Mutating a minibinder against a Nocardia vinacea NTF2 family protein

A loop proline is the landmark of this site on a nuclear transport factor 2 family protein from Nocardia vinacea. Around it lie small residues and methionines, with a phenylalanine and an aspartate farther along the surface. The structures and every shift in binding described here came from computation, and none was checked by experiment.

Target sequence: MSSANLDDFISDYFGMWNEADEGKRHAAIEAMWADAAAFHISPAGASFAGVPDIRANIDRVNKQNIQEAGFRFRHVNTVANHDSVALQWEMVDGSDQVVGAGRDFILRGADGRMNAVYMFMGL

Starting binder, 70 residues: MTPKELMKKYGSKEATKLAEKMLEDKKKMPLEEAAKHYTKDEIKAVAVWFSGTEAGEIAEKLLEAKEKKQ

This is the structural model for those sequences.
């Protein structure tokens, strides 16, 4: 994966999580996630299979954390290894103070869409 | 406190540690006993940070148990 392609993926990934407009967010989700994708969250033990369930979870996080709380996710660091991506994020408030952090391990298919995301909250 | 205030007071690192302990306690003891290990605010923070997950559901049940005892 070239650096430019990875940078576009990172921009799109954070854009998807941060987008408050439901229509734009849903379009981003459909573009980025494979139809049969899975999303796993640690330590909560949550798993979401398929786009409708993944979308519902992303919508819930967006409503609570982005729209109501006024926080946003920001990129910290990303490393690619073939079709896998190890991504580090922070959640910050309006004064850029860190309120949360985590790391995502992302497996992409040949079409660049995410087949699986393993999110490790609190790291 | 509001969800925003809880998330600022208890960051995701502290909430994650609390969530891990709550999940472990659920395996070992009744919810009423587990609820004694945490303050209401700690429980609410886990419920907010982990909404829609097993840890969040356990936190909500712990909060119910704690409020019933008070």
């Amino acid at each position: 994966m070239s650096s430019a392609n990875l940078d576009d993926f990172i921009s799109d990934y954070f854009g998807m999580w941060n987008e408050a407009d439901e229509g734009k967010r849903h379009a981003a989700i459909e573009a980025m996630w494979a139809d049969a994708a899975a999303f796993h969250i640690s330590p909560a033990g949550a798993s979401f299979a398929g786009v409708p369930d993944i979308r519902a979870n992303i919508d819930r996080v967006n409503k609570q954390n982005i729209q109501e709380a006024g926080f946003r996710f920001r990129h910290v660091n990303t490393v690619a290894n073939h079709d896998s991506v190890a991504l580090q994020w922070e959640m910050v408030d309006g004064s850029d103070q860190v309120v949360g952090a985590g790391r995502d391990f992302i497996l992409r298919g040949a079409d660049g869409r995410m087949n699986a995301v393993y999110m490790f909250m609190g790291l | 406190m509001t969800p925003k205030e809880l998330m600022k007071k208890y960051g995701s690192k502290e909430a994650t540690k609390l969530a891990e302990k709550m999940l472990e306690d659920k395996k070992k003891m009744p919810l009423e006993e587990a609820a004694k290990h945490y303050t209401k605010d700690e429980i609410k923070a886990v419920a907010v940070w982990f909404s829609g997950t097993e840890a969040g559901e356990i936190a909500e049940k712990l909060l119910e148990a704690k409020e019933k005892k008070q």

All mutations were in the binder, and each variant was built on and compared with the best design so far.

1. K4E+K8A+E20L changed three charged residues. K4 had hydrogen-bonded to the backbone of target A69 and packed against A69 and F71, K8 had touched target F71 and formed a salt bridge with D93, and E20 had rested on target P43. The variant ranked far worse and could not be placed reliably. Losing both lysines near an aspartate probably hurt, though no single mutation could be blamed.

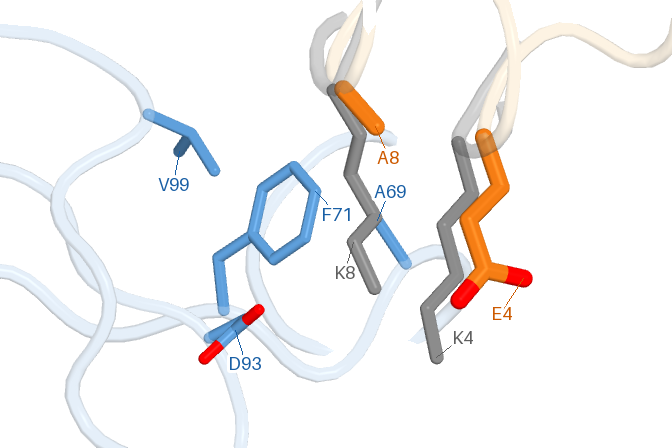
K4E+K8A overlaid on the earlier pose near target A69, F71, D93 and V99, with old side chains gray, new ones orange and target residues blue. Dashes in these pictures mark polar contacts in a single prediction; some don't hold up in repeat predictions, and the text doesn't count them.

2. In S12T+W49Y, the serine had hydrogen-bonded to the backbone of target V99 and A101 and touched G100, while the tryptophan had covered target M91, V99, G100 and M121. Predicted binding was far weaker, with no dependable pose. Threonine may have crowded the strand, or tyrosine may have covered too little of the hydrophobic patch.

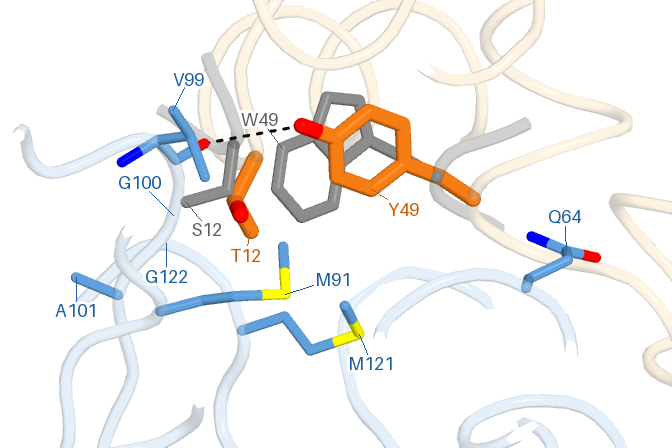
S12T+W49Y beside target M91, V99, G100, A101 and M121.

3. G52Y put a large ring on a loop glycine that had grazed target F48 and R60. It ranked worse, and its placement was uncertain. The loop may have needed glycine's flexibility or lacked room for a ring.

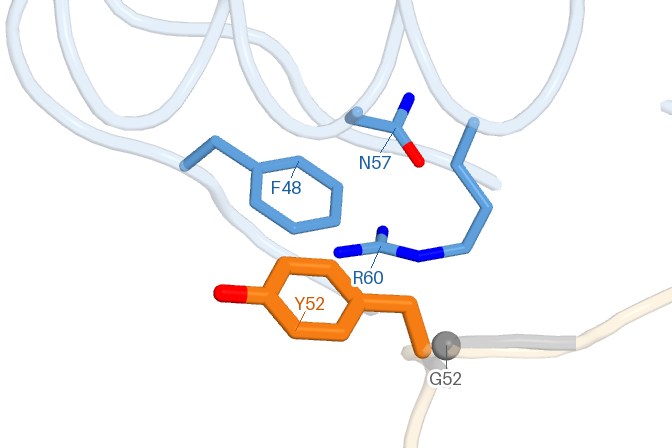
G52Y near target F48, N57 and R60.

4. E20K reversed the charge of the helix 2 residue lying on target P43. Predicted binding weakened and no clear pose emerged. The glutamate had no salt bridge to the target, so its contacts did not explain this.

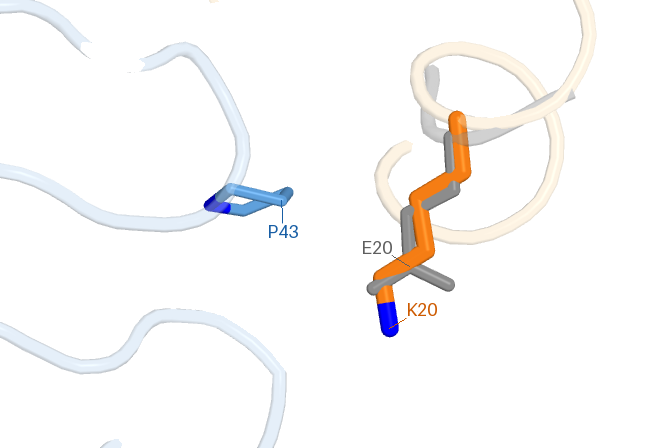
E20K next to target P43.

5. F50P replaced a helix 4 ring that had packed against target P43 and M121. The variant ranked far worse and had no credible docking position. Proline likely both removed aromatic packing and disturbed the helix.

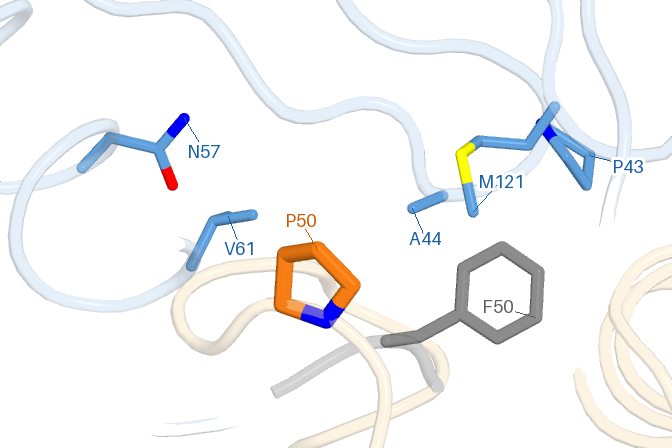
F50P overlaid on the earlier pose, by target P43, A44 and M121.

6. G11P altered the loop before helix 2, where glycine had only brushed target V99. It ranked better and was carried forward. Proline touched V99 just as lightly, and binder T16 lost its hydrogen bond to the backbone of target M121. The benefit may therefore have come from a stiffer loop.

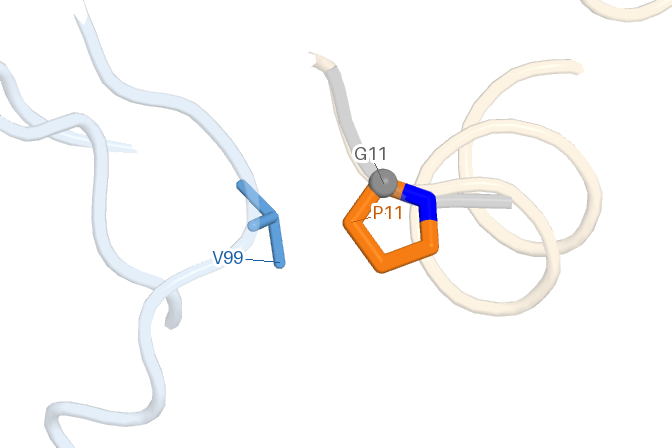
G11P beside target V99.

7. E20A+F50Y+E54T came next. E20 had packed on target P43, F50 on P43 and M121, and E54 had skimmed target A44. Predicted binding was weaker. Y50 kept the same partners, T54 grazed target A44 and G45, A20 hardly reached P43, and binder S12 came off target G100. Thinner packing was a plausible cause.

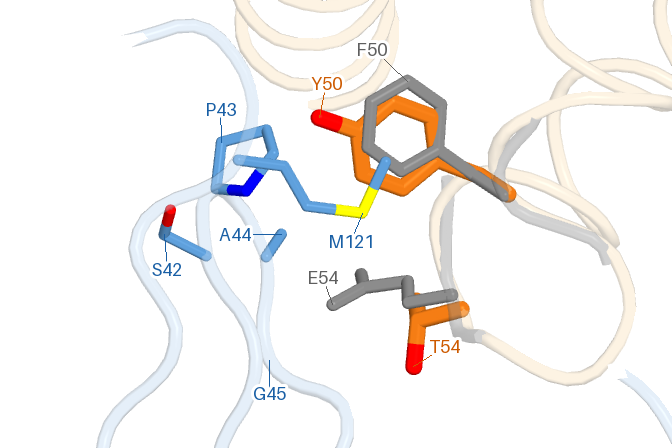
F50Y+E54T around target P43, A44, G45 and M121.

8. K4L changed only the lysine that had touched target F71 and hydrogen-bonded to the A69 backbone. It ranked far worse, without a trustworthy pose. Leucine is hydrophobic but cannot donate a side-chain hydrogen bond. Together with variant 1, this suggested a need for a long, positively charged donor.

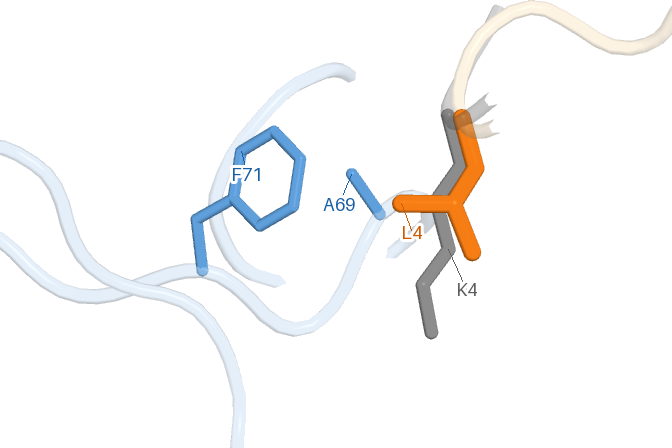
K4L near target A69 and F71.

9. K13N+L23M involved two peripheral helix 2 residues, K13 just reaching target G122 and L23 just reaching target P43 and A44. Predicted binding was much weaker, and the pose was unresolved. Such light contacts offered no explanation, although asparagine's poor helix propensity may have contributed.

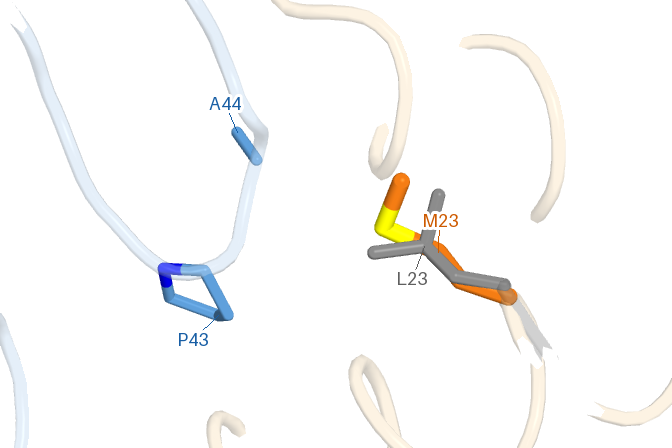
L23M beside target P43 and A44.

10. In S51P+A65V, the loop serine had lightly touched target R60 and Q64, and the alanine had no lasting target contact. The pair ranked worse. P51 packed against R60 and V65 stayed clear of the target, while binder E20 lost its packing on target P43. Proline may have reshaped the loop, or valine may have strained helix 5.

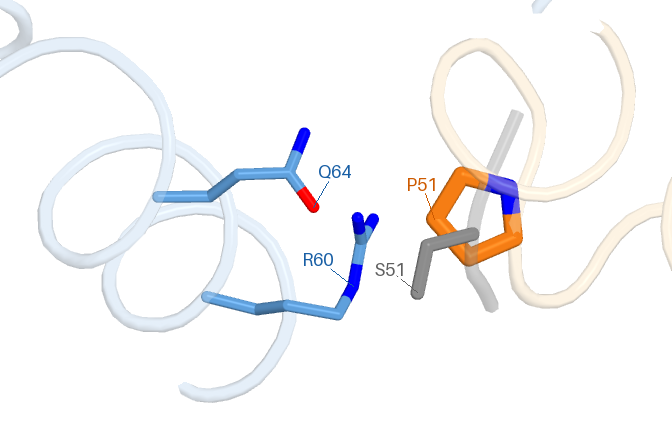
S51P near target R60 and Q64.

11. K4R+S12L+F50Y spanned the interface. K4 had engaged target A69 and F71, S12 the target strand from V99 to A101, and F50 target P43 and M121. Predicted binding was stronger, and all three mutations were kept. The binder shifted. R4 formed a salt bridge with target D93 and packed on F71 and V99, L12 lay on target P43 and M121, and Y50 packed on target A44 and M121 while hydrogen-bonding to the A44 backbone. Binder P3 gained packing on target A69 and F71, and binder M7 on target M91. Binder K8 gave up its salt bridge, E20 its packing on P43, and V48 its backbone hydrogen bond to target Q64. Since F50Y had also been in variant 7, the gain probably depended on the combination.

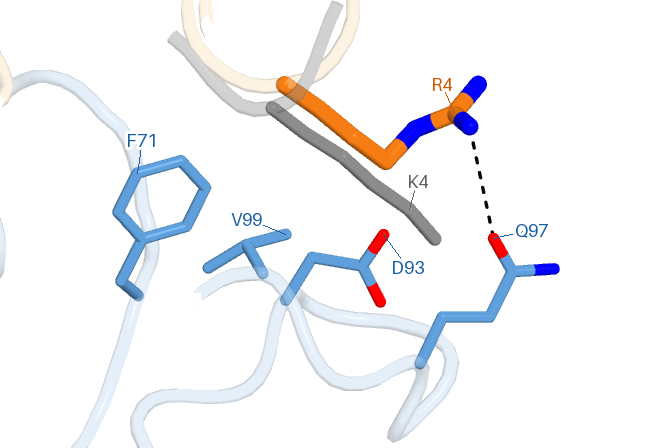
K4R with target F71, D93, Q97 and V99, the old binder overlaid on the new pose.

12. A19L enlarged a helix 2 residue that had faintly touched target A44. It ranked far worse. Leucine only grazed target P43. Binder L12 gained packing on target G122 and Y50 on P43, but P3 left target A69 and R4 lost its salt bridge with D93. The extra bulk may have tilted the binder, a cost that evidently depended on context, as the same mutation could be paired with others.

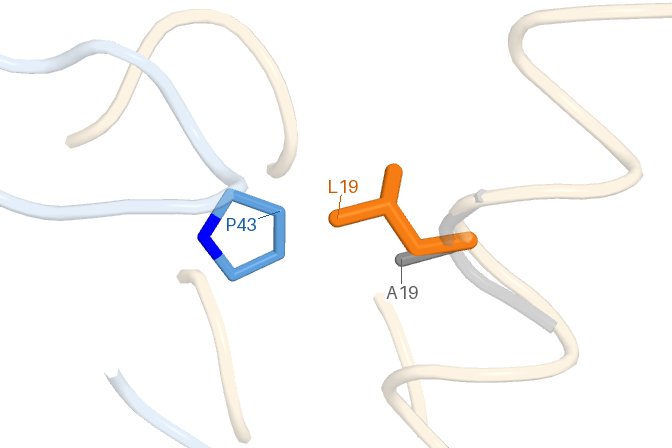
A19L by target P43, the old binder overlaid on the new pose.

13. A19L+K26Y+K69Q again replaced the alanine near target A44, along with two lysines that had no steady target contact. Predicted binding was essentially unchanged, so the variant was not kept. L19 brushed target P43 and A44, while Y26 and Q69 stayed off the interface. In a shifted pose, binder R4 hydrogen-bonded to the target A69 backbone and binder K8 packed on target F71, as P3 left both. The distant mutations seemed to offset A19L, but the contacts did not show how.

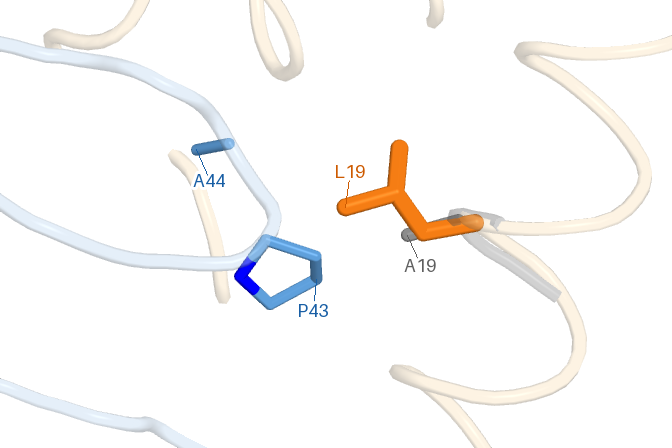
A19L near target P43 and A44, the old binder overlaid on the new pose.

14. L12I+Y50V changed the leucine on target P43 and M121 and the tyrosine on target A44 and M121. The variant ranked far worse, with no reliable pose. Both replacements were beta-branched and less suited to a helix, and valine offered neither ring nor hydroxyl. Either could have spoiled the packing around M121.

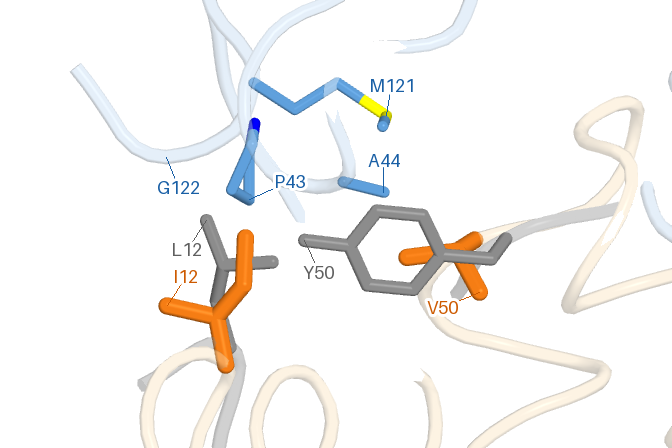
L12I+Y50V among target P43, A44, M121 and G122.

15. In T16S+E20M+K68A, the threonine had packed on target P43 and A44, the glutamate had skimmed A44, and the lysine had no regular partner. Predicted binding was weaker. M20 packed on P43, S16 only brushed target P43, M121 and G122, and A68 made no steady contact. The pose shifted, with helix 1 trading contacts as in variant 13. Losing threonine's methyl group may have loosened the fit.

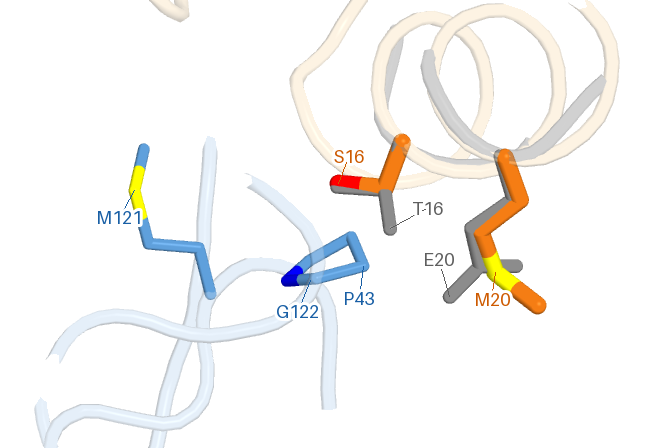
T16S+E20M by target P43, M121 and G122, the old binder overlaid on the new pose.

16. K26Y alone replaced a helix 2 lysine with no lasting target contact. It ranked far worse. The tyrosine made no steady contact either, so the interface did not explain the drop. K26Y and A19L had each been costly alone yet neutral together with K69Q, so their effects were not simply additive.

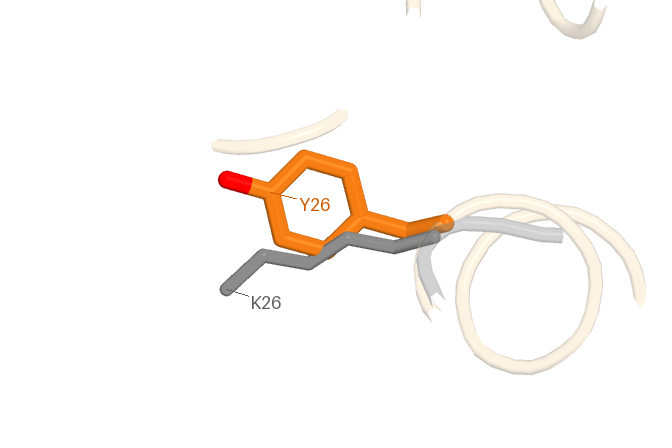
K26Y, with no target residue close enough to be drawn.

17. A19V+V48L enlarged the alanine that had grazed target A44 and the helix 4 valine whose backbone had hydrogen-bonded to target N65. Predicted binding was stronger, and both mutations were kept. V19 packed on A44, L48 retained the hydrogen bond, and binder R4 exchanged packing on target F71 for Q97. Valine may have filled the space by A44 more neatly than leucine, and L48 may have steadied its helix, but neither was tested alone.

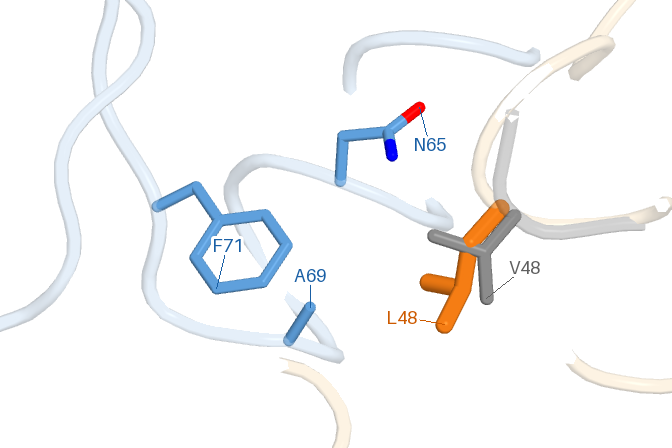
V48L near target N65, A69 and F71.

Variant 17 was the best overall, carrying K4R+G11P+S12L+A19V+V48L+F50Y. It ranked far better than the start, and its interface was predicted with confidence.

Final binder: MTPRELMKKYPLKEATKLVEKMLEDKKKMPLEEAAKHYTKDEIKAVALWYSGTEAGEIAEKLLEAKEKKQ

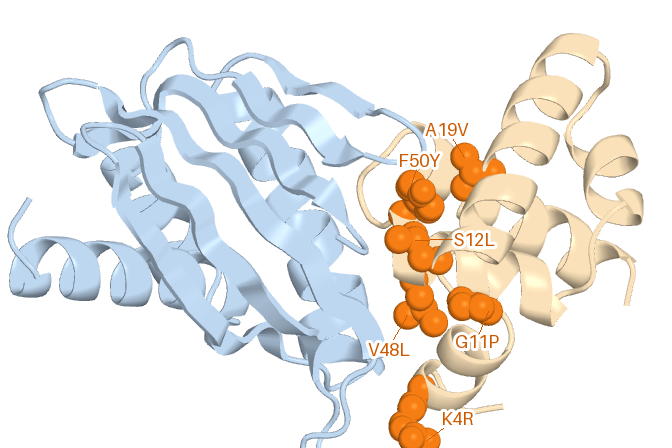
The final complex, with the target pale blue, the binder pale orange and side chains that differ from the start as orange spheres.

For this target, the predictions favored nonpolar cover over P43, A44 and M121. The binder supplied it with leucine at 12, threonine at 16, valine at 19 and tyrosine at 50, which also hydrogen-bonded to the A44 backbone. They also favored a long, positive side chain at binder position 4, with arginine reaching target D93, while binder P3 and M7 covered target F71. Proline suited the binder's loop at 11, and tryptophan remained at 49 over target G100.

The other edge of the modelled interface was polar. Binder S51 hydrogen-bonded to target R60 and Q64, and binder E60 formed a salt bridge with R60. The backbones of binder L48 and G52 hydrogen-bonded to target N65 and N57, respectively.

On the binder, the predictions argued against leucine at 4, lysine at 20, proline at 50 and tyrosine at 52, and against A19L or K26Y alone. An acidic residue at 4, threonine or isoleucine at 12, and smaller side chains at 16, 49 or 50 were also suspect, though that evidence, apart from F50P, came only from combined mutations.